# Reading a Binder Against D,D-Heptose 1,7-Bisphosphate Phosphatase

The target is D,D-heptose 1,7-bisphosphate phosphatase from Pseudomonadota.

Target sequence: MNQSQKNKALFLDRDGVVNVDHGYVYQSERFEFIEGVFSTCKAFYDAGYKIIIVTNQSGIGRGYYTEADFIALTSWMKAQFSAHQILISDVYFCPHHPKNALPEYLKQCACRKPAPGMLLQGISEHNIDPQQSIMVGDKKSDMQAAEQAGIATRVLVHSGQQFDDSAKQTADFIFNSINDLPALL

Starting binder: QPLPDFSSLSGRELAELLDEILDAMSPEQRRAAIAQIRRANRSAKSHREQYRRRFDAIASVMRTGGDENDNFAEYFERWLEEYRPRIRR

Predicted starting complex, target first:
Amino acid sequence: MNQSQKNKALFLDRDGVVNVDHGYVYQSERFEFIEGVFSTCKAFYDAGYKIIIVTNQSGIGRGYYTEADFIALTSWMKAQFSAHQILISDVYFCPHHPKNALPEYLKQCACRKPAPGMLLQGISEHNIDPQQSIMVGDKKSDMQAAEQAGIATRVLVHSGQQFDDSAKQTADFIFNSINDLPALL
Amino acid sequence: QPLPDFSSLSGRELAELLDEILDAMSPEQRRAAIAQIRRANRSAKSHREQYRRRFDAIASVMRTGGDENDNFAEYFERWLEEYRPRIRR
């Protein structure tokens, strides 16, 4: 039993953290990586962090694009990280929306942030110690999901949606983008 | 209510506007608009062109709606025509 060998993780929102938030991005031709994302993720990967993406994808539930579109984009994105010698450990997504979604996606679920379901699944499946782990997001809902999952370090970035003072109060650090994250190493 | 100037909106703000407009439509109109959006978006050459096509689809569906939707659809189309060159950028 490897109780003392829990892993540490860098949990990332996608839109506004990994890529520019153009809204409902589902094609690689529109996927614009944020400056410094590869060098930052490489530094954390080399420091022994598992890199795990957790993303709300309500565009699927709303019908703007499909799970197949998301899977294809995700495969392409992971190949770009792999070309930088970074293995993404997993990508968790929530396709649901509580209103005005296709019937199969119309629900109140446990996975859509601010609910912690995706983070809790990543913690369980990858044997993560949340007390040694980081969540990076651009919204209050990212910070709330991380807090409920017990993640010790919560980072809010300006590179996505604008946020107010109530969101700032939920974060341990506020940076301009993921490019500043190596300060925590 | 007057629609905001598209040229001043970020992609995230355009996404929020798209959701707001679609959420206000009848379920039947919303489904028709989404079907057109899916067909049109795959060939777009830029992110702003995708949003223009999304809003054009909404306007098209509103033109085929009932009498109470006609004035809004006409207003929305005039608003798009006024700002269309900026959206293409």

Every structure and every outcome here is computed, not measured, so real binding in an experiment may turn out differently.

## A15I

What happens when a small residue in the middle of the binder's first helix is exchanged for a bulky, branched one? The substitution A15I is predicted to be very harmful, and the parent remains the starting design. In that parent, the binder's A15 rests against the target's Y24. With isoleucine there, the model no longer settles on a reliable placement for the binder, so the new contacts cannot be read. A likely reason is size: alanine fits close to the tyrosine, and a larger side chain may not.

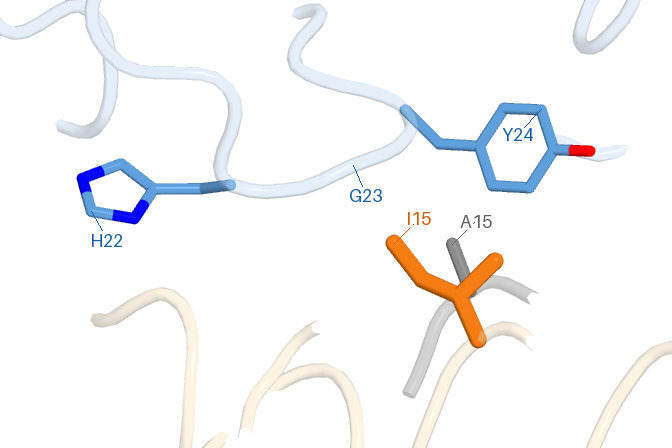
Close-up of A15I laid onto the earlier design's pose, with the old side chain in gray, the new one in orange and the target's H22, G23 and Y24 in blue. Only one of the repeated predictions is pictured each time, with dashes for its possible hydrogen bonds; the description keeps to bonds found in a majority of the models.

## D23S

Further along the same helix sits D23, an acid. Can a small, neutral, still polar serine do its job? D23S is expected to make a far weaker binder, so the parent is unchanged. The aspartate forms a salt bridge with the target's R62 and a hydrogen bond with the target's N100. The serine variant has no dependable modelled pose to compare. Serine carries no charge, so it cannot replace the salt bridge, and that is probably a large part of the loss.

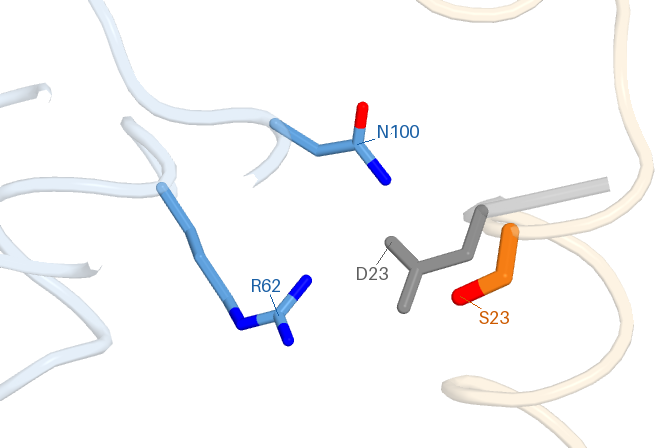
Close-up of D23S laid onto the earlier design's pose, with the target's R62 and N100.

## L18Q

Now take a greasy residue, L18 in the first helix, and make it polar. Does the interface suffer for losing a hydrophobic side chain? Computed binding goes up, and the design with L18Q becomes the parent. Before the change, L18 lies against the target's Y64; afterward, Q18 hydrogen-bonds to that same tyrosine. Elsewhere, the binder's Y51 gives up its hydrogen bond to the backbone of the target's H22. The gain plausibly comes from polarity: a tyrosine offers a hydroxyl group that glutamine can bond with and leucine cannot.

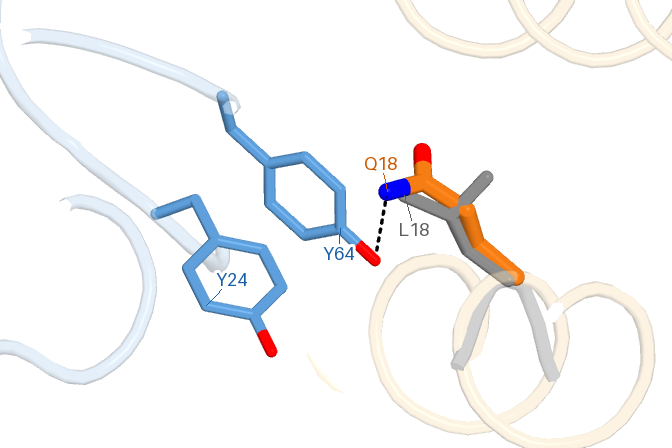
Close-up of L18Q, with the target's Y24 and Y64.

## A15L + K45E + R89P

What if three positions change at once: A15L in the first helix, K45E in the loop before the third helix, and R89P at the very end of the chain? Together they are expected to reduce affinity severely, and the parent stays as it is. In the parent, A15 sits against the target's G23 and Y24, K45 only grazes the target's R30, and R89 has no lasting contact with the target. The model finds no trustworthy pose for the triple variant. Bulk at position 15 is a reasonable suspect, since A15I also fares very badly, but this trial alone cannot assign the blame.

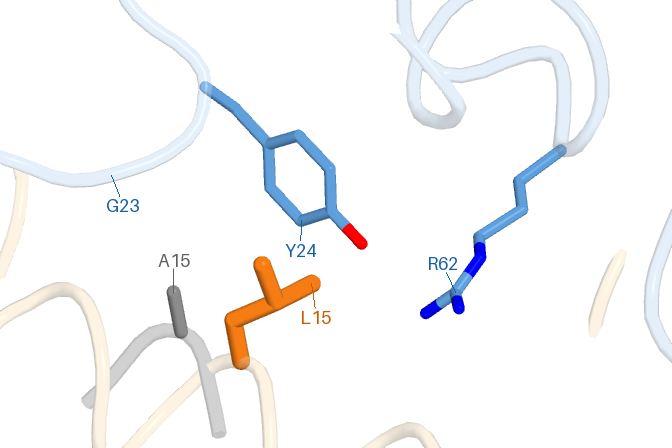
Close-up of A15L, with the target's G23, Y24 and R62.

## R30K

Both arginine and lysine are positively charged. Is one as good as the other at the binder's R30, in the second helix? Not according to the prediction: R30K is expected to be a weaker binder, and the parent is retained. The binder's R30 both hydrogen-bonds to the target's N100 and lies against it. K30 keeps the hydrogen bond but loses the broader contact. Two neighbors compensate in part, with the binder's D23 now touching N100 and its R38 touching the target's G63. Lysine lacks arginine's broad, flat end group, which may be why it covers N100 less well.

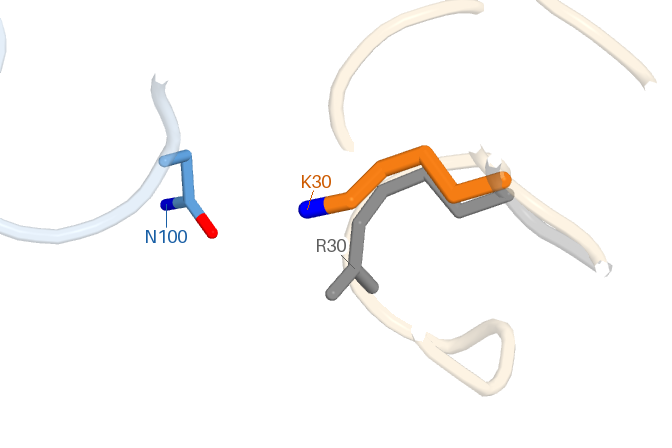
Close-up of R30K, with the target's N100.

## R12E

What does reversing a charge do near the start of the first helix, where R12 faces the target? R12E is predicted to be extremely harmful, and the parent does not change. R12 makes a salt bridge with the target's D21 and also contacts the target's Q161. Once glutamate takes its place, no credible pose emerges. The inference here is simple: a negative side chain facing a negative aspartate should repel it, where the arginine attracts it.

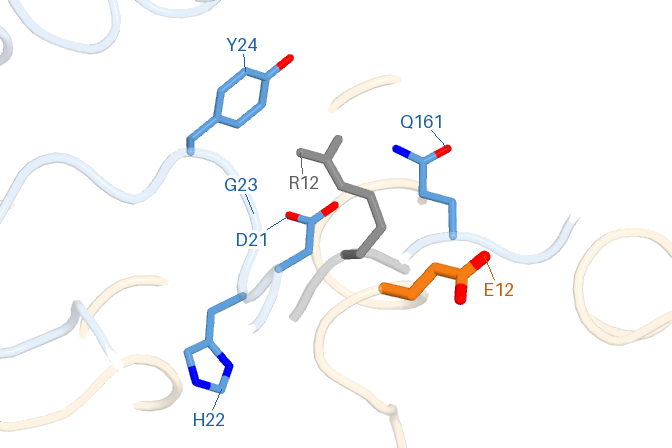
Close-up of R12E laid onto the earlier design's pose, with the target's D21, H22, G23, Y24 and Q161.

## G11H + I34H + A44R

Suppose three residues are all made larger or more polar: G11H in the first helix, I34H in the second, and A44R in the loop that follows. Can the interface absorb that? The combination is expected to be a far weaker binder, leaving the parent in place. G11 lies lightly against the target's D21, H22 and G23. I34 nestles against G63 and Y64, and the backbone of A44 hydrogen-bonds to the target's R30. The variant's pose is too uncertain to show which of these contacts survive. Exchanging the nonpolar I34 for a polar histidine may hurt, but the three changes are not separated.

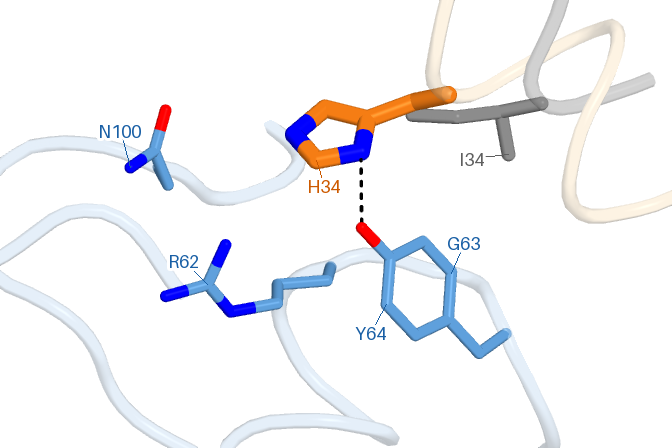
Close-up of I34H, with the target's R62, G63, Y64 and N100.

## G11A

What about the gentlest possible change at G11, adding a single methyl group? Even G11A is predicted to be harmful, though not drastically so, and the parent is kept. The glycine only skims the target's D21, H22 and G23, whereas A11 presses more firmly on H22. So the modelled contact grows while the computed binding falls. Perhaps space is tight here and even a small side chain disturbs the fit, though the contacts do not prove it.

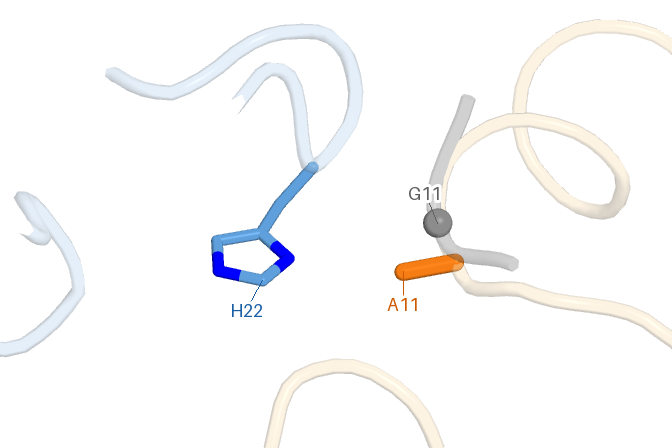
Close-up of G11A, with the target's H22.

## R88E

Does a charge reversal matter when the residue stands away from the target? R88, next to the last position of the binder, provides a test. R88E is predicted to be harmless, neither helping nor hurting to any real extent, and the parent carries on unchanged. Neither the arginine nor the glutamate has a steady contact with the target. Charge probably counts for little where there is no partner close by, in contrast to R12.

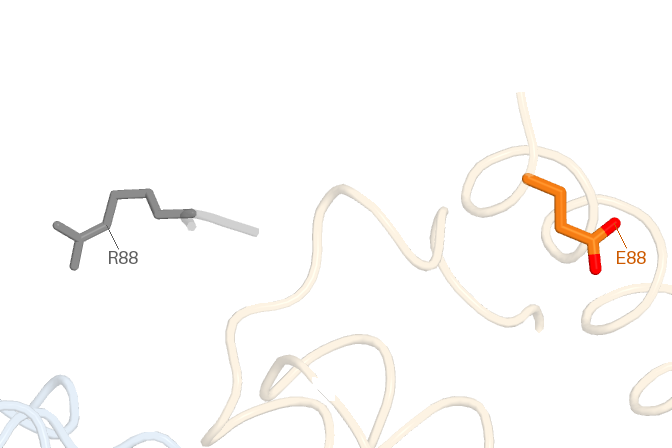
Close-up of R88E, with the old binder laid onto the new pose and no target residue near enough to be drawn.

## K45E

K45E has already appeared as one of three changes. What does it do by itself, in the loop before the third helix? Computed binding stays about level, so the parent is not replaced. Lysine and glutamate alike make only a glancing contact with the target's R30. One might expect the acid to gain from a nearby arginine, but no salt bridge appears in the model. The result also makes K45E an unlikely main cause of the earlier triple variant's collapse.

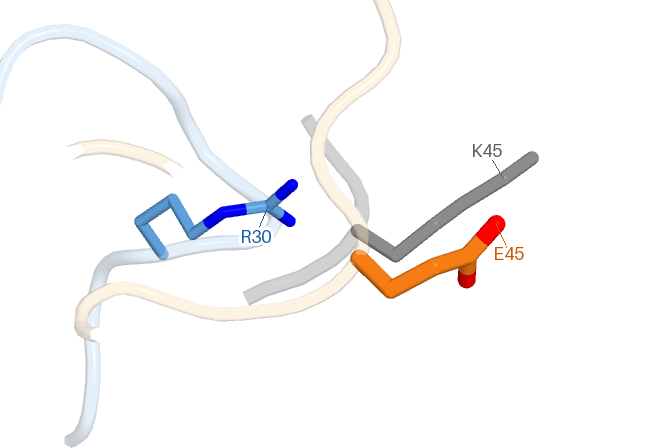
Close-up of K45E, with the target's R30.

## Q29A

If Q29, in the second helix, is trimmed to alanine, does the binder notice? Q29A is expected to leave affinity essentially where it was, and the parent holds. Neither side chain keeps a steady contact with the target. The one recorded difference lies elsewhere, where the binder's I34 loses its contact with the target's G63. That loss evidently carries little weight in the prediction.

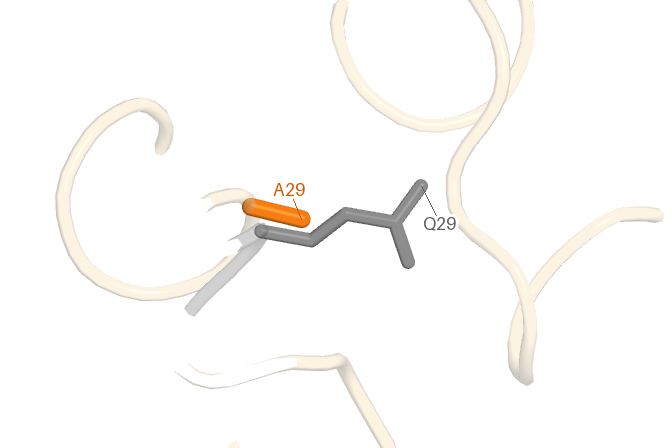
Close-up of Q29A, with no target residue near enough to be drawn.

## R30L + N41Y + H47Q

Here the charge at R30 goes altogether with R30L, while N41Y alters the end of the second helix and H47Q the third. How does the interface cope? This trio is predicted to be severely harmful, and the parent stands. In the parent, the binder's R30 holds N100, N41 lightly brushes Y26 and Q27, and H47 bonds with H22 and with the backbone of the target's R30. The variant yields no pose worth interpreting. Leucine cannot hydrogen-bond through its side chain, so R30L probably contributes, but the other two substitutions may as well.

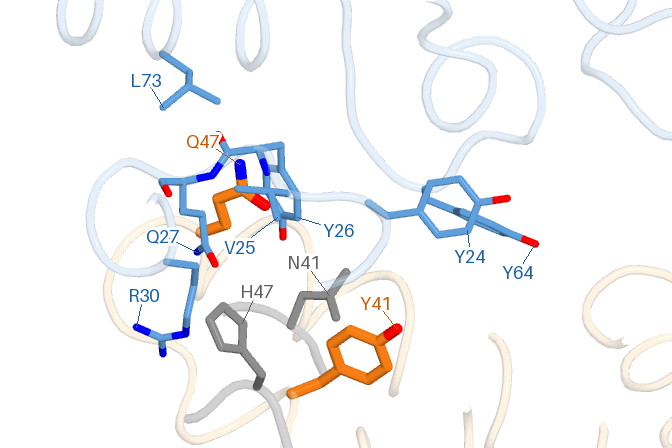
Close-up of H47Q and N41Y laid onto the earlier design's pose, with the target's Y24, V25, Y26, Q27, R30, Y64 and L73.

## Y51W

Can one aromatic residue improve on another? In the third helix, Y51W replaces tyrosine with the larger tryptophan. It is predicted to be helpful, and the design carrying it becomes the new parent. Y51 hydrogen-bonds to the backbone of the target's G23. W51 bonds instead to the backbone of H22 and lies against G23, while the binder's R54 picks up a hydrogen bond to the backbone of G23. Tryptophan's larger aromatic surface, which still includes a polar group, may explain the improvement.

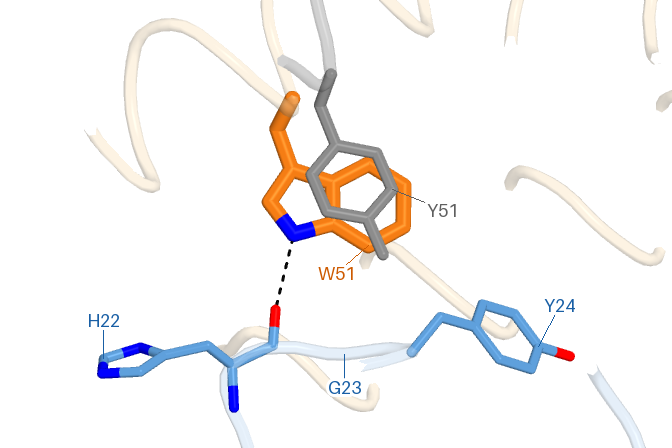
Close-up of Y51W, with the target's H22, G23 and Y24.

## H47N

Position 47, in the third helix, has so far changed only in company. What does H47N do alone? It is predicted to be harmless, with no meaningful shift in binding, and the parent is kept. Histidine and asparagine make the same contacts in the model: both touch the target's H22 and R30, and both hydrogen-bond to the backbone of that R30. Both side chains are polar, which fits their equal standing.

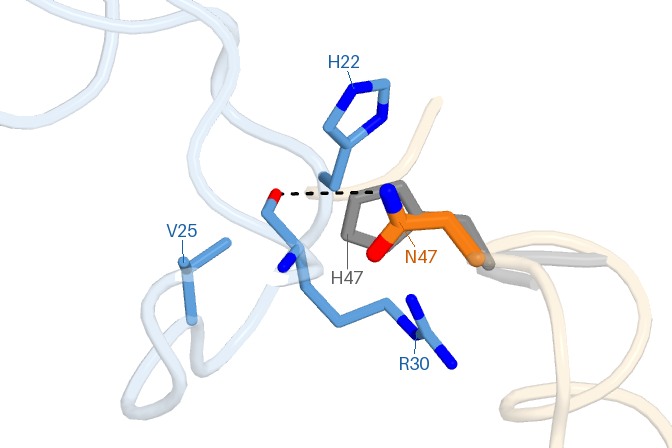
Close-up of H47N, with the target's H22, V25 and R30.

## L17F + N41D + H47N

What if H47N returns alongside L17F in the first helix and N41D at the end of the second? The combination is expected to enhance affinity, and it becomes the parent. Position 17 has no steady contact with the target either before or after. N41 rests against the target's Y26; D41 does too, and adds a hydrogen bond to Y26 and a backbone hydrogen bond to Q27. N47 keeps the contacts that H47 had, and the binder's R54 gains a hydrogen bond to the backbone of Y24. Because H47N alone changes nothing much, the benefit more likely involves L17F, N41D or both. The new bonds at D41 point toward N41D, but no trial isolates it.

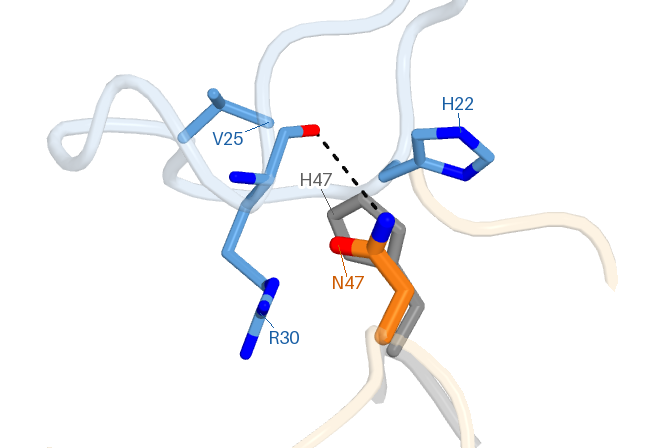
Close-up of H47N within this combination, with the target's H22, V25 and R30.

## G11L

Would a large hydrophobic side chain at G11 succeed where a methyl group does not? G11L is expected to be a weaker binder, so the parent is left as it was. L11 presses on the target's D21 and H22, a fuller contact than glycine makes. Yet the binder's R12 loses its salt bridge with D21, Q18 loses its contact with Y64, and the binder's R30 ends up close to the like-charged R62. The added bulk may be displacing better contacts nearby.

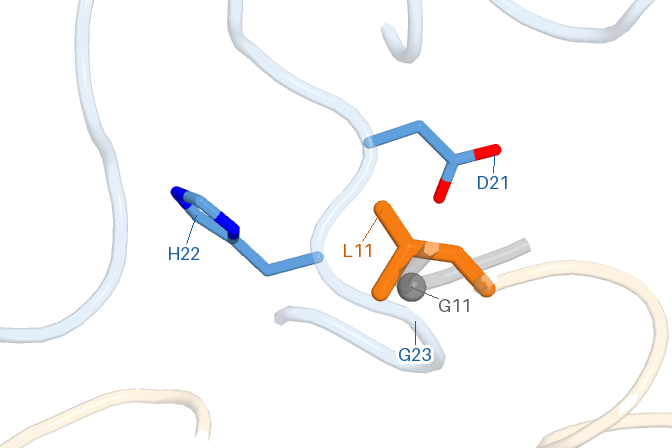
Close-up of G11L, with the target's D21, H22 and G23.

## The final design

The best design overall is the one carrying L17F + L18Q + N41D + H47N + Y51W, and it is predicted to be a far stronger binder than the starting design.

Final binder: QPLPDFSSLSGRELAEFQDEILDAMSPEQRRAAIAQIRRADRSAKSNREQWRRRFDAIASVMRTGGDENDNFAEYFERWLEEYRPRIRR

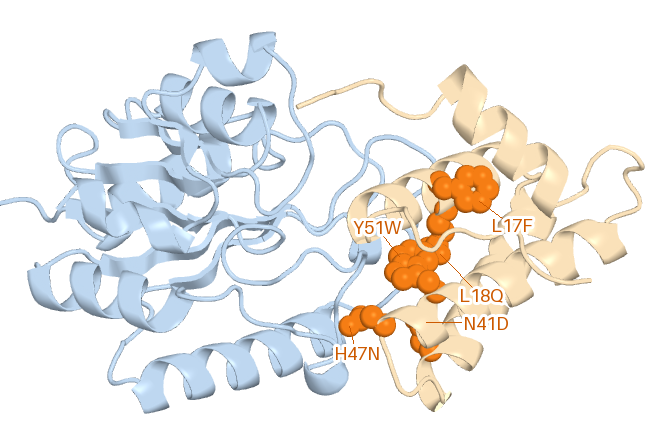
The whole final complex, with the target in pale blue, the binder in pale orange and the side chains that differ from the start shown as orange spheres.

## What this target wants from a binder

The predictions favor a first helix that is small in places and charged in others. Position 11 does best as glycine: alanine and leucine both weaken computed binding, even though they touch the target more. Position 15 favors alanine beside Y24, since isoleucine fails badly alone and leucine fails within a combination. Position 12 calls for a positive charge facing D21, and position 23 for an acid facing R62 and N100. At position 18, glutamine is preferred to leucine against Y64.

In the second helix, position 30 favors arginine over lysine for N100; leucine there is tested only in a failed combination. Aspartate at position 41 looks promising beside Y26 and Q27, but its share of the gain is unproven. In the third helix, position 51 favors a large aromatic residue, tryptophan, against H22 and G23, while position 47 accepts histidine or asparagine equally.

What should a designer avoid? Above all, bulk where the first helix runs close to the target, and a negative charge facing D21. Positions 29, 45 and 88 tolerate the single changes tried, so they offer freedom but, so far, no predicted gain.